# A nanobody against NuoE, mutation by mutation

The nanobody covers a patch of helices, strands and loops on NADH-quinone oxidoreductase subunit NuoE from bacteria, where arginines and acidic residues mix with a few hydrophobic side chains.

Target: MDKDGFAPDVDSFSFSAENRAEVERILGKYPADRKRSAVLPLLHLAQRQHGGWLPRAVLDHVAELLETPKIRVYEVASFYDMFNTEPTGRVQVRVCTTTPCWLRGSDEIVRACKDALGIEIGENTEDGRFFLREFECLGACCNAPMMWIDDHFYEDLDYGKAKEIVEAIMRGETPEPGPQSGRKGSEPLGQRTTLLEDEA

Starting nanobody: QVKLQESGGGLVQPGESLTLSCAVSVRDFSGYDMGWYRQAPGKQREMVASINIFGRTYYLDSVKGRFTVSRDNTKNTVKLQMNSLKPEDTAIYYCNALWSDGFRYENYWGQGTQVTVSS

The predicted pose of the binder on its target:
Amino acid sequence: MDKDGFAPDVDSFSFSAENRAEVERILGKYPADRKRSAVLPLLHLAQRQHGGWLPRAVLDHVAELLETPKIRVYEVASFYDMFNTEPTGRVQVRVCTTTPCWLRGSDEIVRACKDALGIEIGENTEDGRFFLREFECLGACCNAPMMWIDDHFYEDLDYGKAKEIVEAIMRGETPEPGPQSGRKGSEPLGQRTTLLEDEA
Amino acid sequence: QVKLQESGGGLVQPGESLTLSCAVSVRDFSGYDMGWYRQAPGKQREMVASINIFGRTYYLDSVKGRFTVSRDNTKNTVKLQMNSLKPEDTAIYYCNALWSDGFRYENYWGQGTQVTVSS
Repeated sequence: MDKDGFAPDVDSFSFSAENRAEVERILGKYPADRKRSAVLPLLHLAQRQHGGWLPRAVLDHVAELLETPKIRVYEVASFYDMFNTEPTGRVQVRVCTTTPCWLRGSDEIVRACKDALGIEIGENTEDGRFFLREFECLGACCNAPMMWIDDHFYEDLDYGKAKEIVEAIMRGETPEPGPQSGRKGSEPLGQRTTLLEDEA
Repeated sequence: QVKLQESGGGLVQPGESLTLSCAVSVRDFSGYDMGWYRQAPGKQREMVASINIFGRTYYLDSVKGRFTVSRDNTKNTVKLQMNSLKPEDTAIYYCNALWSDGFRYENYWGQGTQVTVSS
């Protein structure tokens, strides 16, 4: 049985009838001697079908379709952050906790995310929609503390700003990414008037 | 092009039941996590119930035991059975569809359907 909200590990995999047409379309874009170039789109489609991560059986099936060694597919799946080889939720909430970020207060950002999501690090929300994790920025954290949520980076955070951003995303809003230190003190995080900013 | 259409709202007395239904027009409906949210006047929207692509359900504590969410992937529908309704359940109820690969997400909403529980 899977963990709460995670897609289960499986012993076999095949693309659904709906996705088989898309597999054929993807494979048709590449000449026969370049079929391996379809590995990224096929892994993406497989991850989408399976529910957000790629068990070994799924990776093996993609390797079989591409007529390529399994280890090559495993290497691609493990090198690209877009692929999850462990069970995970759908939307990834990532907090940088490398030493420079920790020294600037990333533990308060982790706490804000826990409070907003109601979960601990390494957990999925009960509805399976959000997953909370740490990541290593490898020295790229110029504006720590920061968090990375799917395709958006949020920087110069404190507890309040981080919590408001995550709560807004849970409501389906998309707060403006980037540095948060420039926000006006009287302006609510999730309620902005673009006209005032445009008039400057 | 994704369309979600809720139905089944209305005015009821405390203790009565309603069934909300959501018809979803989307490619690969089975790949979307589905949910019901509600928004009372002057409050932020809150999740009431959800059902993931494997049929696992989640409920807000205040509705556990009274509400049941279900999905039918052959008819592209999601339902919310609401039993033992209380005045505090009065809200606009929204159907929601979520897809994500961890680097991009799609989040779609219906127009909402009003549920009013009078005293």

All structures and outcomes here come from computation, with nothing measured at the bench. Numbering runs sequentially along each chain, not by an antibody scheme.

Initially, the binder's CDR1 meets target R90, CDR2 lies against the N-terminal loop and the E126–D127 pair, and CDR3 reaches H44, R48, V91 and D150. The framework touches target R129 and R171. Each step mutates the reference, meaning the best design so far.

## 1. Y58N and G102R

With Y58N and G102R set against the reference, the predicted advantage goes to the reference. There, Y58 in CDR2 rests on target E126 and D127, and the backbone of G102 in CDR3 hydrogen-bonds to target R94. The variant cannot be placed reliably, so either lost aromatic packing or a crowded loop could be responsible.

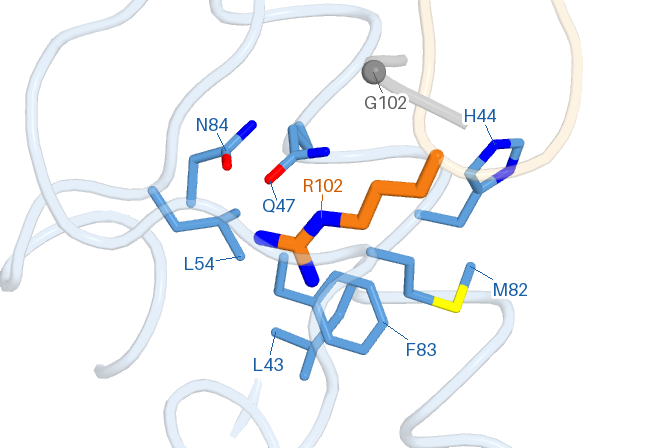
G102R is overlaid on the earlier pose near target H44, Q47 and M82, with the old side chain gray, the new one orange and target residues blue. Only one of the repeated predictions is pictured each time, with dashes for its possible hydrogen bonds; the description keeps to bonds found in a majority of the models.

## 2. N96Q and S100N

Predicted affinity after N96Q and S100N turns out lower. In the reference CDR3, N96 hydrogen-bonds to target R129, and S100 to target R90 and D150. Both replacements stay polar but are longer, which may spoil the bonding geometry, though there is no trustworthy pose to check.

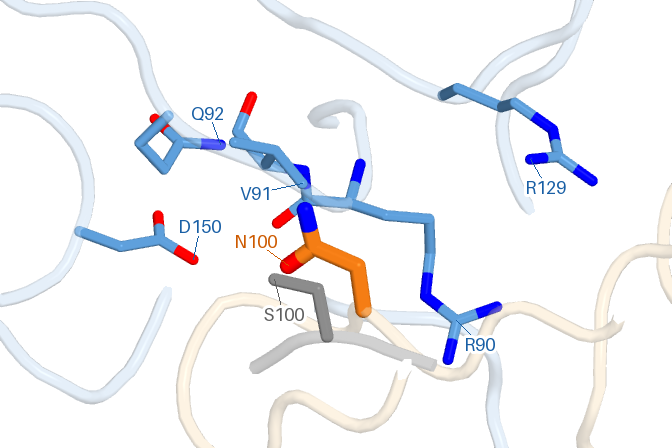
S100N is superimposed on the earlier pose beside target R90, V91 and D150.

## 3. D33E, R56H and G102Y

The D33E, R56H and G102Y variant is expected to perform worse than the reference. Binder D33 normally forms a salt bridge with target R90, while binder R56 leans on target D4. Glutamate keeps the charge but extends its reach, and tyrosine adds bulk where glycine allows a flexible backbone. The new contacts are uncertain, and the three effects cannot be separated.

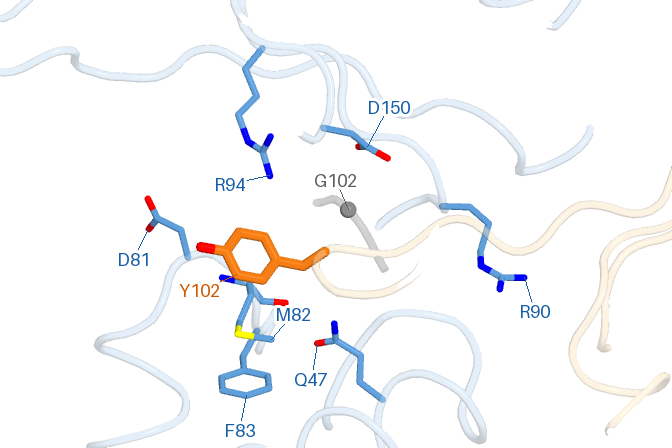
G102Y is laid onto the earlier pose among target Q47, M82 and R94.

## 4. S100Y and R104N

Between the S100Y and R104N variant and the reference, modelled binding favors the reference. Binder R104 only grazes target D150, whereas S100 nestles against target R90 and V91. A ring in that close spot is the likelier problem, but no dependable pose confirms it. The starting design remains the reference.

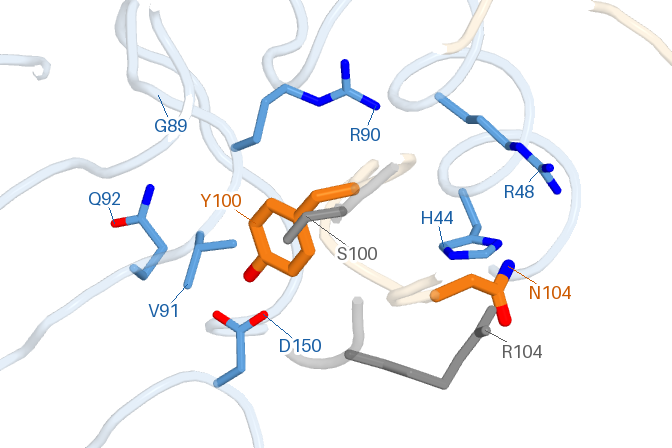
S100Y and R104N appear on the earlier pose with target R48, R90, V91 and D150.

## 5. I53E and F54Y

Computed affinity following I53E and F54Y comes out much higher, and the variant becomes the reference. In CDR2, I53 scarcely reaches target G51 and R90, but E53 forms a salt bridge with that arginine. Y54 keeps the ring's packing against target F6, A7 and P8 and adds G5.

Elsewhere, binder D101 gains a salt bridge to target R48 and loses its backbone bond to Q47. Binder F103 takes over from W99 in packing against R48, and binder R56 stops packing against target D4. The new charge pairs and broader ring contact may all help, so neither mutation gets sole credit.

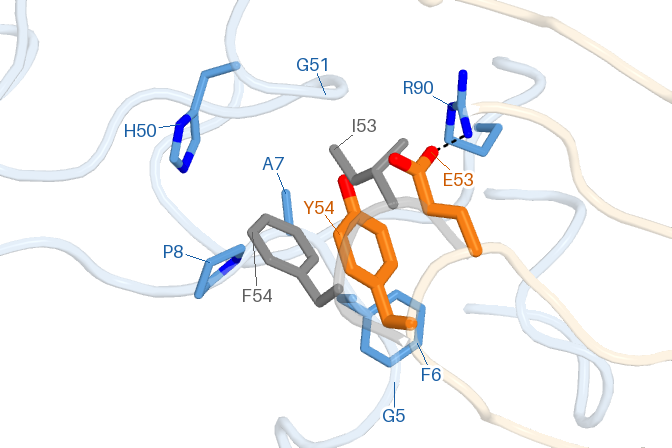
F54Y and I53E are shown with target G5, F6, A7, P8 and R90.

## 6. G31K, E53I and Y105L

The G31K, E53I and Y105L variant is predicted to outperform the reference, and all three mutations carry forward. K31 in CDR1 loses glycine's backbone hydrogen bond to target R90, and the restored I53 trades the salt bridge for packing against that arginine. That bridge is therefore dispensable here.

In CDR3, Y105 by now lies against target D150 and H152, whereas L105 contacts V91 and D150, plausibly a better hydrophobic match to the valine. Binder N107 picks up target G172, while framework Q44 loses its hydrogen bond to target R171.

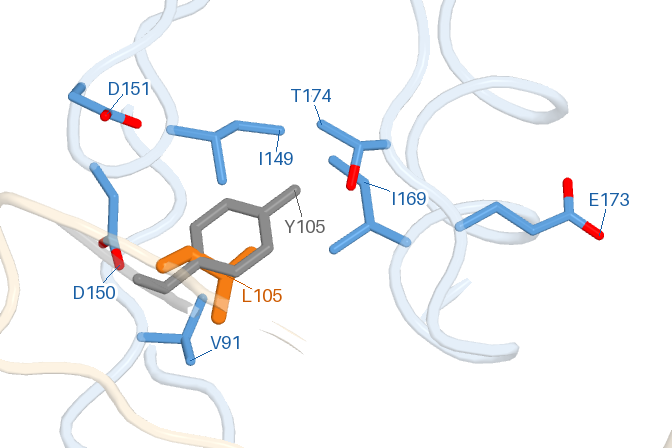
Y105L is shown among target V91, D150, D151 and I169.

## 7. S100A and F103Y

Comparing S100A and F103Y with the reference, the predicted advantage goes to the variant, which becomes the new reference. A100 gives up serine's hydrogen bonds to target D150 and the R90 backbone, but still packs against R90 and bonds to it through its own backbone. Y103, like the phenylalanine, lies against target H44 and R48 and pairs backbones with D151. The serine hydroxyl appears unnecessary, but these contacts do not explain the gain.

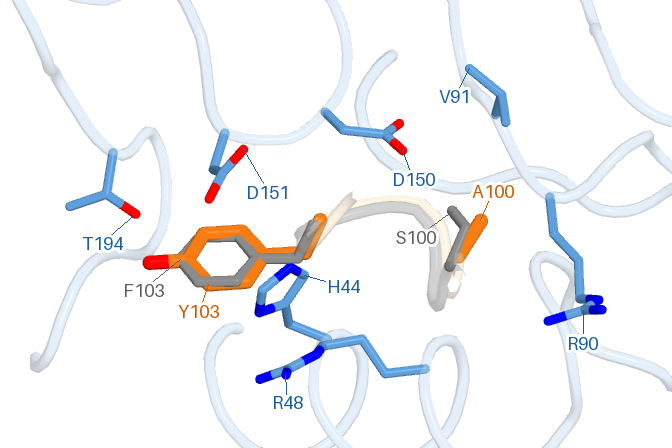
F103Y and S100A are shown with target H44, R48, R90 and D151.

## 8. D33Q and G102L

Modelled affinity after D33Q and G102L is far lower. Both original residues hold target R90, D33 by a salt bridge and G102 now by a hydrogen bond between backbones. Glutamine removes the charge, and leucine may restrict the loop. No reliable pose emerges, so a loosened grip on R90 is only an inference.

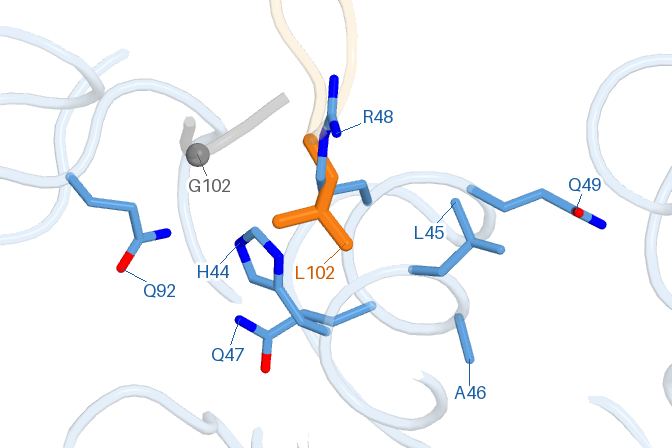
G102L is overlaid on the earlier pose near target H44, Q47 and R48.

## 9. Y54I and L105Y

The Y54I and L105Y variant performs far worse than the reference in the prediction. The pose shifts, and I54 meets target H50 and W53 instead of G5, F6 and A7. Y105 contacts target D150 and D151 but misses V91.

Binder N52 and R56 lose their hydrogen bonds to the target's N-terminal backbone, and binder I53 leaves target R90, although binder N96 gains a bond to target R129. Since earlier references accommodate Y105, losing the ring at 54 seems the likelier cause.

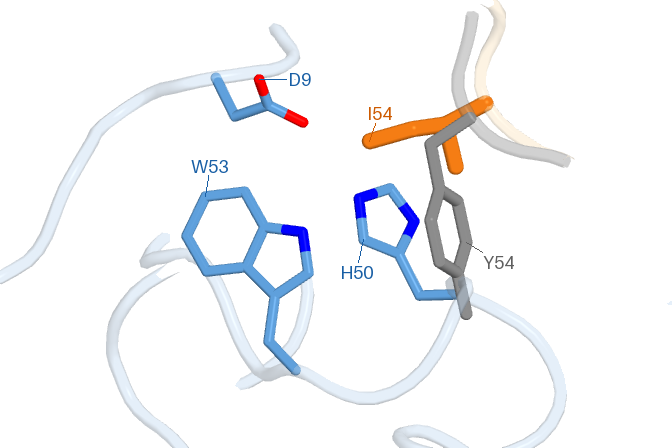
Y54I is shown near target D9, H50 and W53, with the old binder laid onto the new pose.

## 10. S50K and Y58N

With S50K and Y58N weighed against the reference, computed binding strongly favors the reference. Binder S50 just brushes target D127, and Y58 covers target E126 and D127. Lysine might seem suited to those acids, but target R129 is nearby, and asparagine again removes a broad packing surface. The variant's placement is too uncertain to distinguish these explanations.

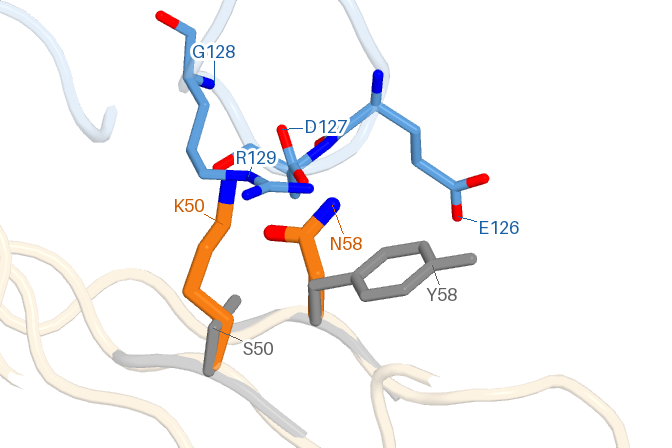
S50K and Y58N are superimposed on the earlier pose beside target E126, D127 and R129.

## 11. Y54N and L105Y

Expected affinity following Y54N and L105Y falls sharply. In the reference, Y54 covers target G5 through A7, and L105 sits against target V91 and D150. A small amide probably cannot replace the ring at 54, but the variant has no convincing pose, and L105Y may contribute.

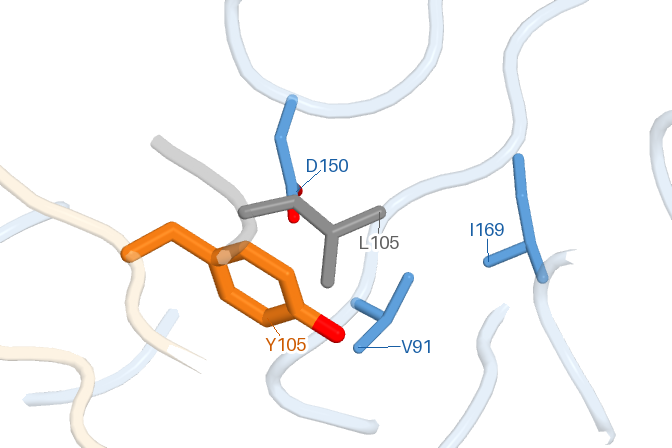
L105Y is shown with target V91, D150 and I169.

## 12. Y54R, Y103F and L105F

The Y54R, Y103F and L105F variant is predicted to fare much worse than the reference. Earlier, binder F103 makes the same contacts as Y103 with target H44, R48 and D151, so it is the weakest suspect. A flexible charge beside target F6, or a rigid ring beside V91, may matter more, though the new contacts cannot be established.

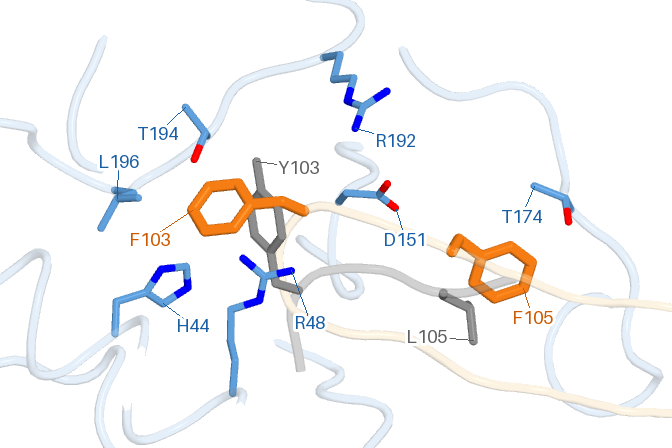
Y103F and L105F appear on the earlier pose with target H44, R48 and D151.

## 13. S50R, R56F and L105V

For S50R, R56F and L105V versus the reference, the modelled advantage lies heavily with the reference. Unlike the small serine, R50 presses against target R129, bringing like charges together. F56 packs against target D4 and G5 but cannot make arginine's hydrogen bonds to the D4 and E126 backbones. The shorter V105 keeps target D150 and loses V91.

Neighboring contacts also rearrange, with binder M47 leaving target R129 and binder Y103 reaching target W148. Repulsion, lost hydrogen bonds and reduced packing could each contribute.

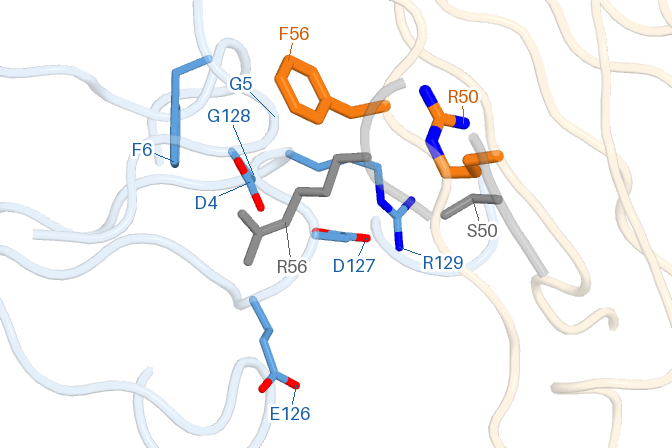
R56F and S50R are shown with target D4, G5, E126, D127 and R129.

## 14. Y58R and N107L

Predicted affinity after Y58R and N107L turns out much lower. The nanobody adopts a different pose. Its residue 58 leaves target E126 and D127 for F79, and residue 107 leaves target G172 for L40 and P41. An arginine placed beside acids does not necessarily pair with them, although either mutation could drive the move.

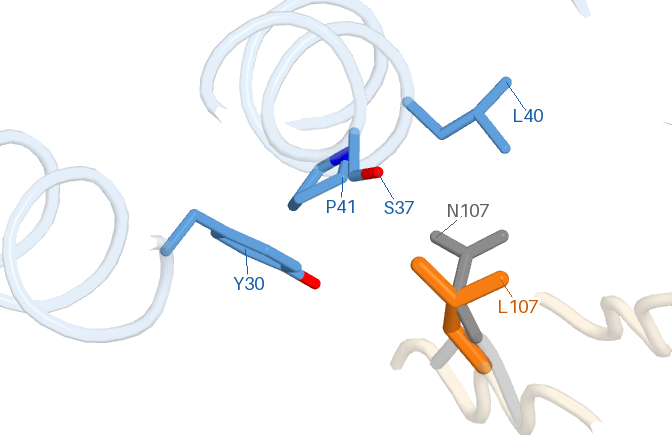
N107L is shown near target L40 and P41, with the old binder laid onto the new pose.

## 15. I53V and Y54N

The I53V and Y54N variant is expected to bind far more weakly than the reference. Valine shortens the side chain resting on target R90, and asparagine removes the ring lying along target G5, F6 and A7. No pose is reliable, but the result fits the other losses of an aromatic residue at 54.

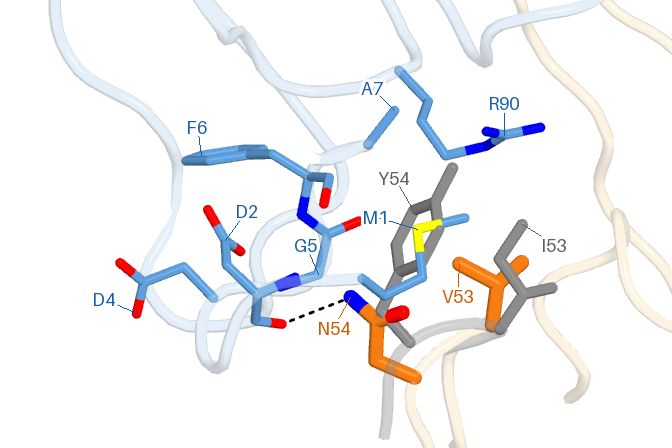
Y54N and I53V are shown with target G5, F6, A7 and R90.

## What this target wants from a binder

The best design comes from step 7 and differs from the start by G31K, F54Y, S100A, F103Y and Y105L. Its predicted binding is far better than the starting nanobody's, and its interface is modelled with confidence.

Final nanobody: QVKLQESGGGLVQPGESLTLSCAVSVRDFSKYDMGWYRQAPGKQREMVASINIYGRTYYLDSVKGRFTVSRDNTKNTVKLQMNSLKPEDTAIYYCNALWADGYRLENYWGQGTQVTVSS

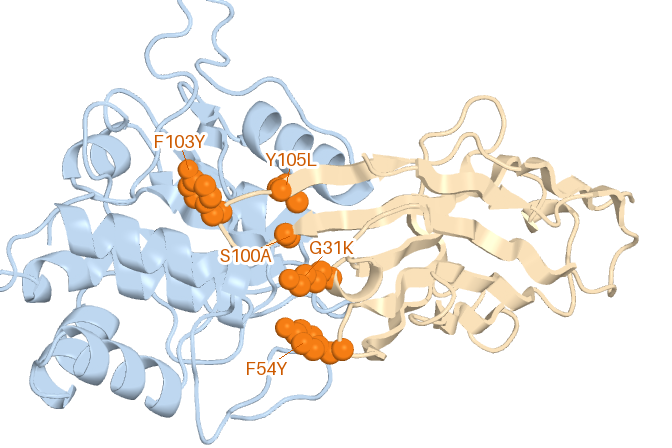
The whole final complex shows the target in pale blue and the binder in pale orange, with side chains that differ from the start as orange spheres.

The predictions favor a binder that surrounds target R90 with an acid at 33, isoleucine at 53, a small residue at 100 and glycine at 102. They also favor aromatic rings, with Y54 on the target's N-terminal loop, Y58 on its E126–D127 pair and Y103 on its H44 and R48. Binder D101 pairs with that same R48, R56 hydrogen-bonds to the target backbone, and L105 reaches target V91. Framework Y37, Q44 and M47 support the interface around target R129 and R171.

The predictions disfavor designs that lose the ring at 54 or 58, add bulk at 100 or 102, or put a positive charge at 50 beside target R129. Because every step combines mutations, these preferences are inferred from combinations, and none is tested alone.